The target was an XRE-family helix-turn-helix domain from a bacterial DNA-binding transcriptional regulator. Its site spanned several short helices and their connecting loops, and the binder was an antibody Fv.

Target sequence: MDDIALYEAAKAADDGNRIPAEVLYATLDGAHRIKAWRNYRKLTLQALADSAGISKAFLSQIENGKRTGTIAVLSALARALDVPVDLLAE

Starting design: VH: EVQLVESGGGLVQPDGSLRLSCAVSGYSITSGYQHNWIRQAPGKGLEWVASVAFGGSTFYNPSVKGRITISRDDSKNTFYLQMNSLRAEDTAVYYCARFVNLKDGGMFDVWGQGTLVTVSS VL: DIQLTQSPSSLSASVGDRVTITCRASQSLSESGDDFLNWYQQKPGKAPKLLIYAASSLQSGVPSRFSGSGSGTDFTLTISSLQPEDFATYYCQQDDDNLRTFGQGTKVEIK

Co-folded model of the target and the binder:
Amino acid sequence: MDDIALYEAAKAADDGNRIPAEVLYATLDGAHRIKAWRNYRKLTLQALADSAGISKAFLSQIENGKRTGTIAVLSALARALDVPVDLLAE
Amino acid sequence: EVQLVESGGGLVQPDGSLRLSCAVSGYSITSGYQHNWIRQAPGKGLEWVASVAFGGSTFYNPSVKGRITISRDDSKNTFYLQMNSLRAEDTAVYYCARFVNLKDGGMFDVWGQGTLVTVSS
Amino acid sequence: DIQLTQSPSSLSASVGDRVTITCRASQSLSESGDDFLNWYQQKPGKAPKLLIYAASSLQSGVPSRFSGSGSGTDFTLTISSLQPEDFATYYCQQDDDNLRTFGQGTKVEIK
Repeated sequence: MDDIALYEAAKAADDGNRIPAEVLYATLDGAHRIKAWRNYRKLTLQALADSAGISKAFLSQIENGKRTGTIAVLSALARALDVPVDLLAE
Repeated sequence: EVQLVESGGGLVQPDGSLRLSCAVSGYSITSGYQHNWIRQAPGKGLEWVASVAFGGSTFYNPSVKGRITISRDDSKNTFYLQMNSLRAEDTAVYYCARFVNLKDGGMFDVWGQGTLVTVSS
Repeated sequence: DIQLTQSPSSLSASVGDRVTITCRASQSLSESGDDFLNWYQQKPGKAPKLLIYAASSLQSGVPSRFSGSGSGTDFTLTISSLQPEDFATYYCQQDDDNLRTFGQGTKVEIK
């Protein structure tokens, strides 16, 4: 991992949404955006699932790219992560 | 002892409204669990109806779309099911249940005794 | 949406018999070695009671004659030696999506 390239990619991707570099680095390294935000917020899979009101199994499937959450699910995750839902939508 | 107790069931006319209550004891509903309503029509199987997270998000079975609202009152340690525009197919025993996420999976670990809602003219 | 189909819909058996109930999911309920299927028992006039979670884990206080097995799309609940108190309806339930679907139930009657 080239830290300079990641830093420059994070700066280039800044469109005023204030995505933390740590989140951007994780997504460039292949992590699902919900997992990247969850790790940034220091939440376990179980804690995020509990707060969002979904099963841990379902959240795991979303984070692994096997399922896409509905807008209701993404809104619940966004509330639990304290981020705008647009940052979690594709 | 953890306990969930439903109340508020009864006979209601079509297009009427009813509010069910689930009183929780033995723990606080703010402690990270998900709280649910599950119903069972006479002679039929179990159908999940609605859930509310301790974070406040709510989810509904599409079959009850637009007619049912789940809510909670943390100060009373109680959650509710507001049912509007009731139809004959809403006749069922309504259970409240707690959903718990564990390392290995999630399940409904504690159930109330159920309250009967009958919709008839 | 995940659909669960139980087999059989009902059965009659004698005390002491080995009883097997199956649950088939319309898509896999397995991820990374975990299986997202639960079993509940419901006696007439009573609330459901959790028996098995994560396909094979026995809930505390449930008799050891109950066991669960399977993965992917095919799951089995087994009662190794049926007792009179096991007269009930049994439901599988998936926790792999936000709809928390139940199977249609299997009624077990004692001859």

The prefixes H: and L: mark the antibody's heavy and light chains, each numbered sequentially, and residues without a prefix belong to the target. All structures and binding effects came from a computer model, not from measurement.

The starting design reached from the target's Gln46 helix, across the Gly53–Ser55 loop and the next helix, to Arg67 and the helix bearing Ala76.

## Trial 1: Heavy 57

H:S57A removed the hydroxyl from a CDR-H2 serine that rested against Ala76. The replacement was predicted to destabilize the complex severely. The model found no reliable binding pose. With Arg79 nearby, a polar group may have mattered here, although the packing contact alone did not explain so large a loss.

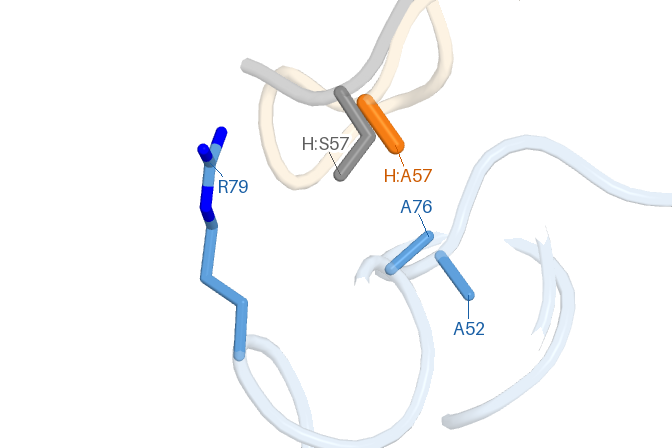
H:S57A near Ala52, Ala76 and Arg79, overlaid on the earlier pose, with the old side chain gray, the new one orange and target residues blue. The close-ups each come from a single predicted structure, whose polar contacts are dashed; only those that persist from model to model count as bonds in the text.

## Trial 2: Heavy 57 and 101, light 97

H:S57G + H:N101Y + L:D97E altered three loops. H:Ser57 had touched Ala76 and L:Asp97 had touched Phe58, while H:Asn101 in CDR-H3 had hydrogen-bonded to Gln46, Asp50 and the backbone of Ile54 and Lys56. The variant was less likely to bind, by the model. Its pose was uncertain. Tyrosine probably could not reproduce the compact amide's bonds, but no single replacement could be blamed.

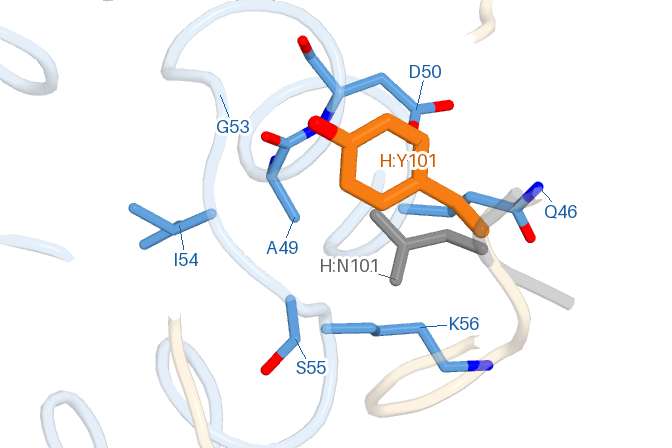
H:N101Y overlaid on the earlier pose, near Gln46, Asp50 and Ile54–Lys56.

## Trial 3: Heavy 32

H:G32R added a long, positive side chain in CDR-H1, where glycine had only grazed Asp50. The modelled interface improved, and this became the working design. H:Arg32 lay against Asp50 and formed a salt bridge with it. That charge pairing apparently outweighed the loss of H:Asn101's contacts with Gln46.

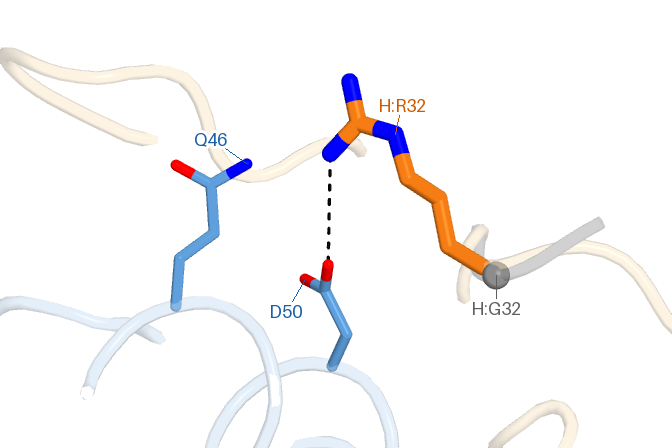
H:G32R beside Gln46 and Asp50.

## Trial 4: Heavy 101

H:N101G deleted the side chain of the asparagine that bonded to Asp50 and the Ile54 and Lys56 backbone. By the score, the variant was far inferior. No dependable pose emerged. Because this replacement came alone, it pointed to the asparagine as an anchor, though glycine may also have loosened the loop.

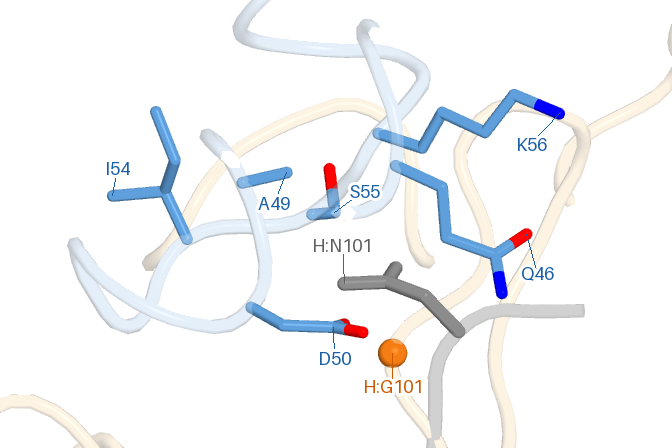
H:N101G overlaid on the earlier pose, near Asp50 and Ile54–Lys56.

## Trial 5: Heavy 34, 57 and 103

In H:Q34N + H:S57E + H:K103Q, the old glutamine had covered Gly53 and Ile54 and bonded to the Ile54 backbone. The serine had touched Ala76, and the lysine's backbone had bonded to Lys56. The modelled interface deteriorated sharply, leaving no trustworthy pose. A shorter amide might have fallen short of Ile54, or glutamate might have crowded Ala76, but these effects were not separable.

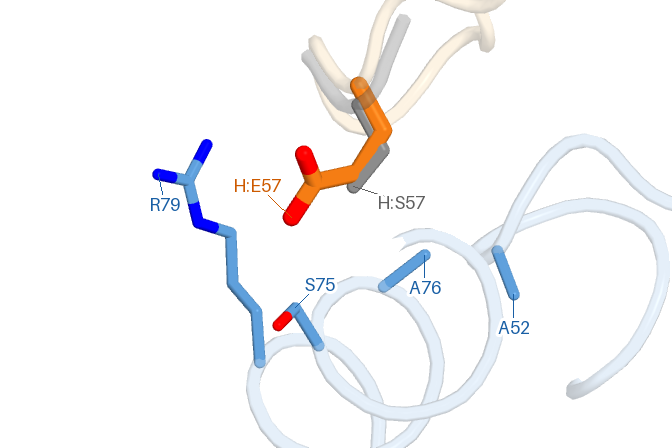
H:S57E near Ala52, Ala76 and Arg79.

## Trial 6: Light 95

L:D95S replaced a CDR-L3 aspartate whose backbone hydrogen-bonded to Ser55. Binding became much less likely, by the model. Serine kept that bond, and H:Asn101 regained its bond to Gln46. However, H:Phe99 lost Ser55, H:Asn101 stopped packing against Lys56, and L:Asp97 lost a salt bridge it had been making with Arg67. The acidic side chain may therefore have helped position the surrounding loops.

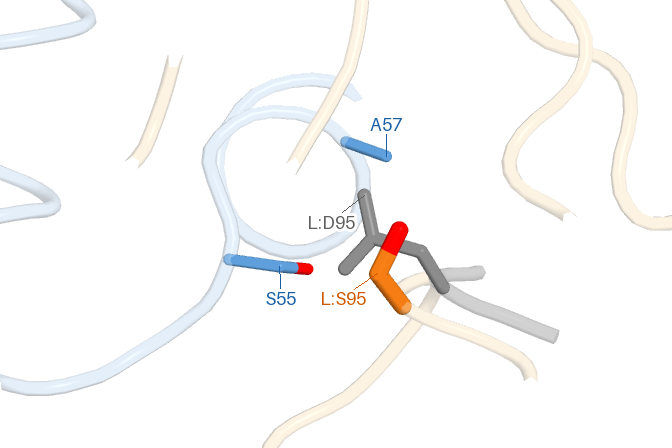
L:D95S beside Ser55 and Ala57.

## Trial 7: Heavy 99

H:F99S exchanged a CDR-H3 ring that leaned on Ser55 for a small polar group. A large destabilization of the complex was predicted, and the model could not place the antibody with confidence. The ring probably filled space over Ser55 and supported its own loop, which serine was too small to do.

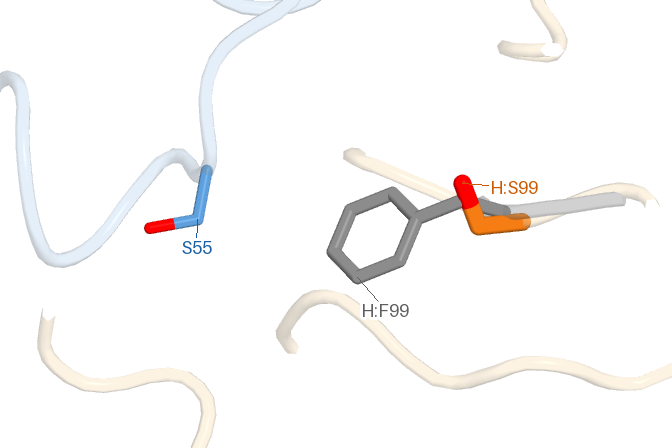
H:F99S overlaid on the earlier pose, beside Ser55.

## Trial 8: Heavy 55

H:G55Y put an aromatic ring in CDR-H2, where glycine had lightly brushed Ser51 and Arg79. The result was inferior by the score. Tyrosine packed against Ser51, Ala52 and Arg79, while H:Asn101 lost its packing on Lys56 and regained the Gln46 bond. The rigid ring may have shifted the antibody, so that added contact did not mean a better fit.

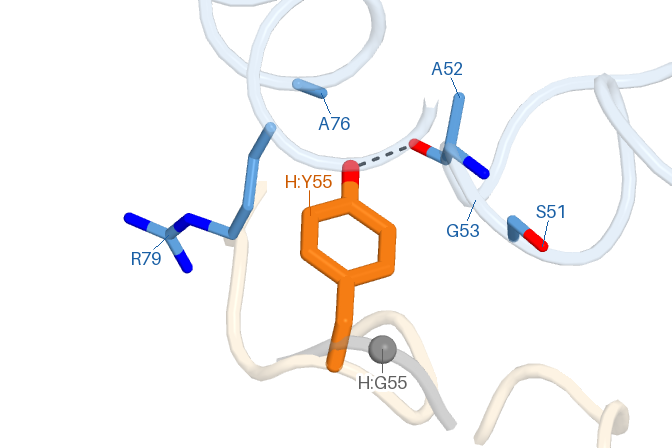
H:G55Y among Ser51, Ala52 and Arg79.

## Trial 9: Heavy 32 and 54, light 97

H:R32F + H:F54R + L:D97F replaced the arginine paired with Asp50, a CDR-H2 ring lying on Asp50 and Ser51, and the aspartate touching Phe58 and paired with Arg67. This set was predicted to destabilize the complex greatly. No credible pose remained. Removing both salt-bridge partners was a plausible cause, though the individual costs were unknown.

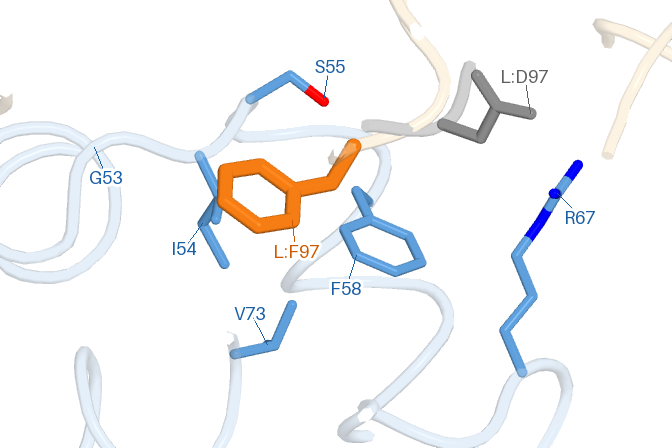
L:D97F near Phe58, Arg67 and Val73.

## Trial 10: Heavy 34 and 108, light 36

H:Q34N + H:F108L + L:F36Y changed the glutamine bonded to the Ile54 backbone, a CDR-H3 residue without steady target contact, and a CDR-L1 ring on Ala57. The modelled interface deteriorated. L:Tyr36 still met Ala57 and H:Leu108 still made no steady contact, but H:Asn34 only skimmed the target and lost the backbone bond. L:Arg100 also lost its bond to the Gly53 backbone. The shortened amide was the likeliest cause, although it was never tested alone.

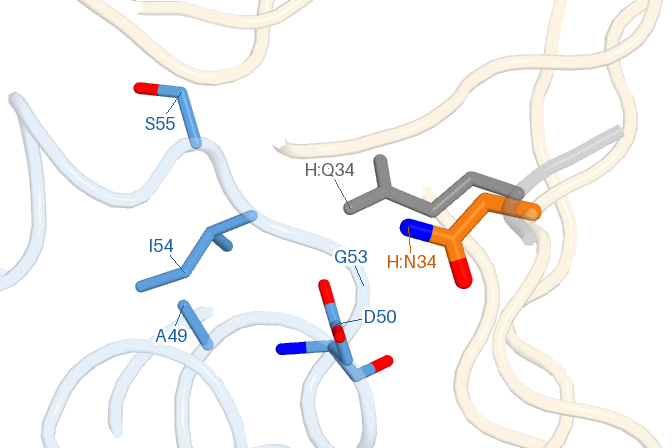
H:Q34N near Asp50, Gly53 and Ile54.

## Trial 11: Light 96

L:D96I placed a branched hydrocarbon in CDR-L3, where aspartate had bonded to Gln61 and formed a salt bridge with Arg67. The replacement was predicted to stabilize the complex and joined H:G32R in the working design. Isoleucine packed against Ala57 and Gln61, and L:Glu31 in CDR-L1 gained contacts with Ser60 and Gln61. L:Asp97 also lost its Arg67 salt bridge. Close packing on this helix seemed worth more than the charge pairs, perhaps because water weakens exposed ones.

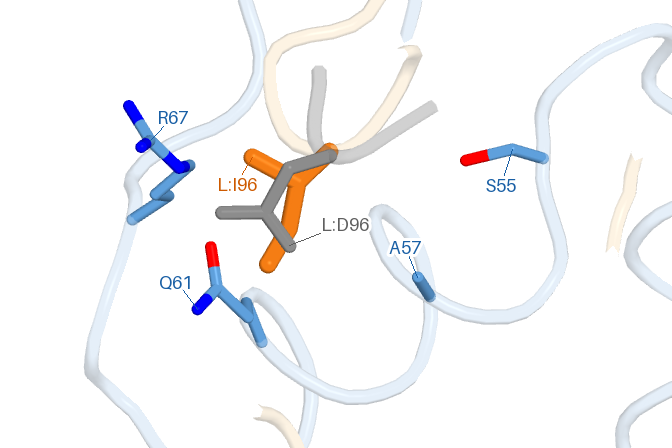
L:D96I among Ala57, Gln61 and Arg67.

## Trial 12: Light 36

L:F36W enlarged the ring that sat on Ala57. By the score, the variant was essentially level, so the working design stayed. Tryptophan reached Lys56 as well as Ala57, while L:Asn98 lost contact with Ile54. The position evidently had room for a larger ring without rewarding it.

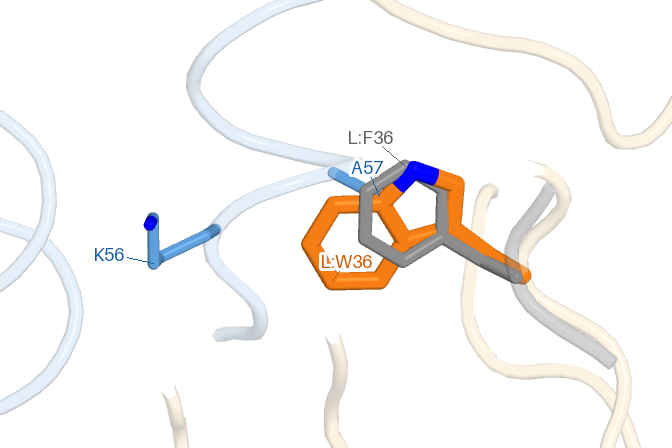
L:F36W beside Lys56 and Ala57.

## Trial 13: Heavy 55

H:G55W replaced the glycine whose backbone now hydrogen-bonded to Arg79. The model judged this variant far less likely to bind and gave it no reliable pose. Together with the tyrosine result, this suggested that broad, rigid rings fitted poorly here, with the larger ring costing more.

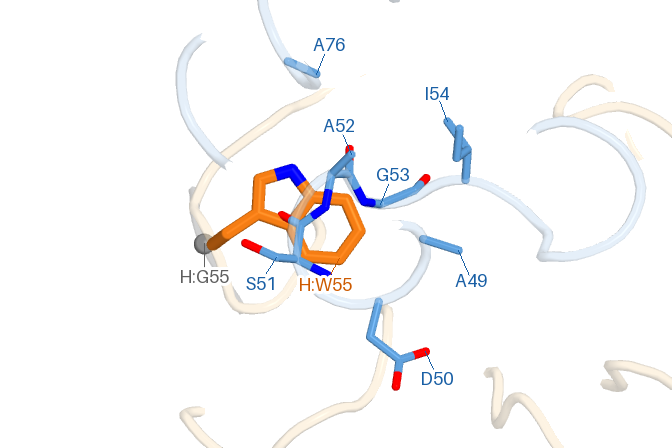
H:G55W overlaid on the earlier pose, near Ser51, Ala52 and Ala76.

## Trial 14: Heavy 57 and 101, light 95

H:S57A + H:N101R + L:D95Y changed the serine on Ala76, the asparagine bonded to Asp50 and the target backbone, and the aspartate against Ser55. The variant was far inferior by the score, and its pose was unresolved. All three positions had already proved sensitive to single replacements, so any of them could have contributed.

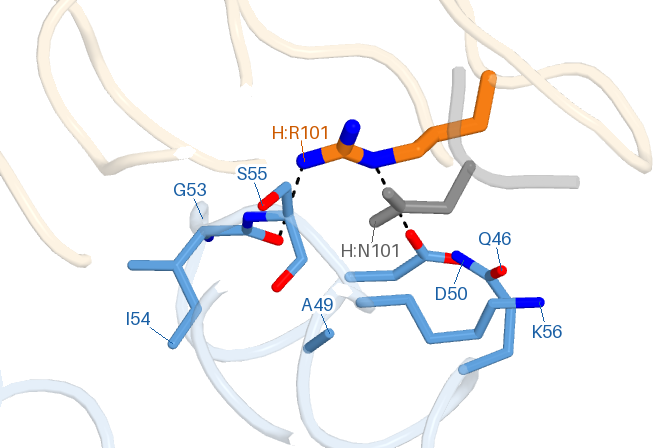
H:N101R near Gln46, Asp50 and Ile54–Lys56.

## Trial 15: Heavy 57 and 102, light 98

H:S57N + H:L102I + L:N98F replaced the serine on Ala76, a CDR-H3 leucine grazing Gln46 and Lys56, and a CDR-L3 asparagine against Ile54 and Phe58. Predicted stability hardly changed, and the set was not kept. H:Asn57 retained Ala76 and bonded to Arg79 and the Ser51 and Ala52 backbone. H:Ile102 remained peripheral, and L:Phe98 met Phe58 and Val73. L:Asp97 regained its Arg67 salt bridge, but L:Arg100 lost its Gly53 bond, so gains and losses may have cancelled.

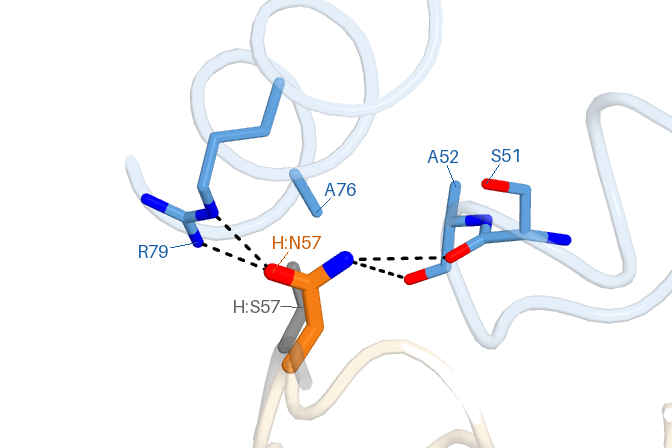
H:S57N among Ser51, Ala52, Ala76 and Arg79.

## Trial 16: Heavy 54 and 55, light 95

H:F54S + H:G55L + L:D95E replaced the ring on Asp50 and Ser51, the glycine bonded to Arg79, and the aspartate against Ser55. Together they made binding more likely, by the model, and all entered the working design. H:Ser54 made only faint contact, while H:Leu55 packed against Ser51 and Ala80. L:Glu95 preserved both the negative charge and the backbone bond to Ser55. Leucine may have fitted where rings had not because it was more flexible, or because its neighbour had shrunk. The credit could not be divided.

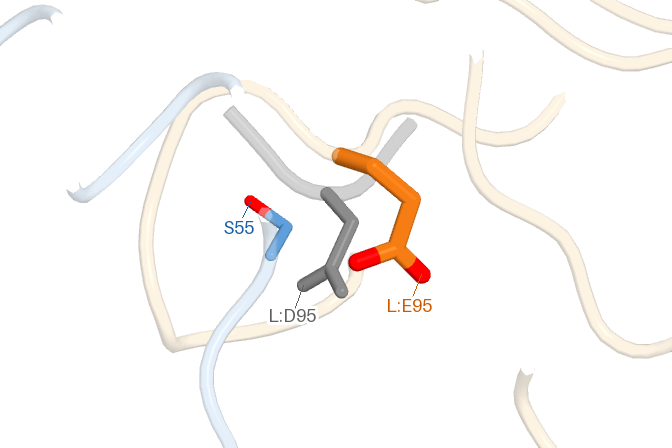
L:D95E beside Ser55.

## Trial 17: Heavy 59

H:F59I changed a CDR-H2 ring that spanned Gly53, Ile54, Ala72, Val73 and Ala76. The modelled interface was about as good as before, and the working design stood. Isoleucine touched this patch only lightly, but H:Ala53 gained contact with Ala52, and L:Glu31 with Ala57. Small adjustments elsewhere may have compensated for the lost ring.

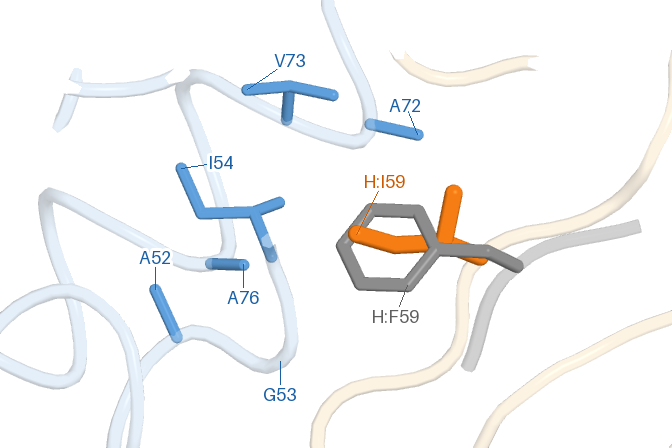
H:F59I near Gly53, Ile54, Ala72, Val73 and Ala76.

## The resulting design

The best design came from trial 16 and carried H:G32R + H:F54S + H:G55L + L:D95E + L:D96I. It was far superior to the start by the score, and its interface was modelled with confidence.

Final design: VH: EVQLVESGGGLVQPDGSLRLSCAVSGYSITSRYQHNWIRQAPGKGLEWVASVASLGSTFYNPSVKGRITISRDDSKNTFYLQMNSLRAEDTAVYYCARFVNLKDGGMFDVWGQGTLVTVSS VL: DIQLTQSPSSLSASVGDRVTITCRASQSLSESGDDFLNWYQQKPGKAPKLLIYAASSLQSGVPSRFSGSGSGTDFTLTISSLQPEDFATYYCQQEIDNLRTFGQGTKVEIK

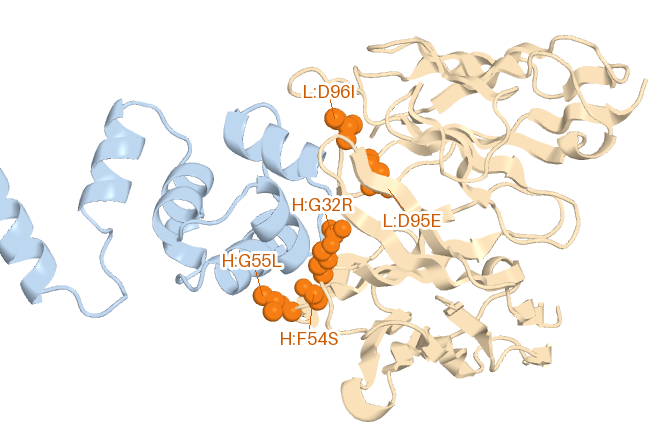
The final complex, with the target pale blue, the binder pale orange and the side chains that differ from the start as orange spheres.

## What the target asked of a binder

The predictions favored a precise polar fit around Asp50 and the Gly53–Ser55 loop. H:Arg32 supplied a positive charge for Asp50, and H:Asn101 and H:Gln34 supplied amides that reached the target backbone. Over Ser55 they favored the bulk of H:Phe99 and an acidic residue at L:95.

Around this core, they favored aliphatic packing from L:Ile96 on the Gln61 helix and, less certainly, from H:Leu55 on Ser51 and Ala80. H:57 suited a small, neutral hydrogen-bonding residue near Ala76 and Arg79. L:36 and H:59 each tolerated another hydrophobic side chain.

The changes to avoid were large rings at H:55, alanine at H:57, serine at H:99 or L:95, replacement of H:Asn101 and probably shortening of H:Gln34.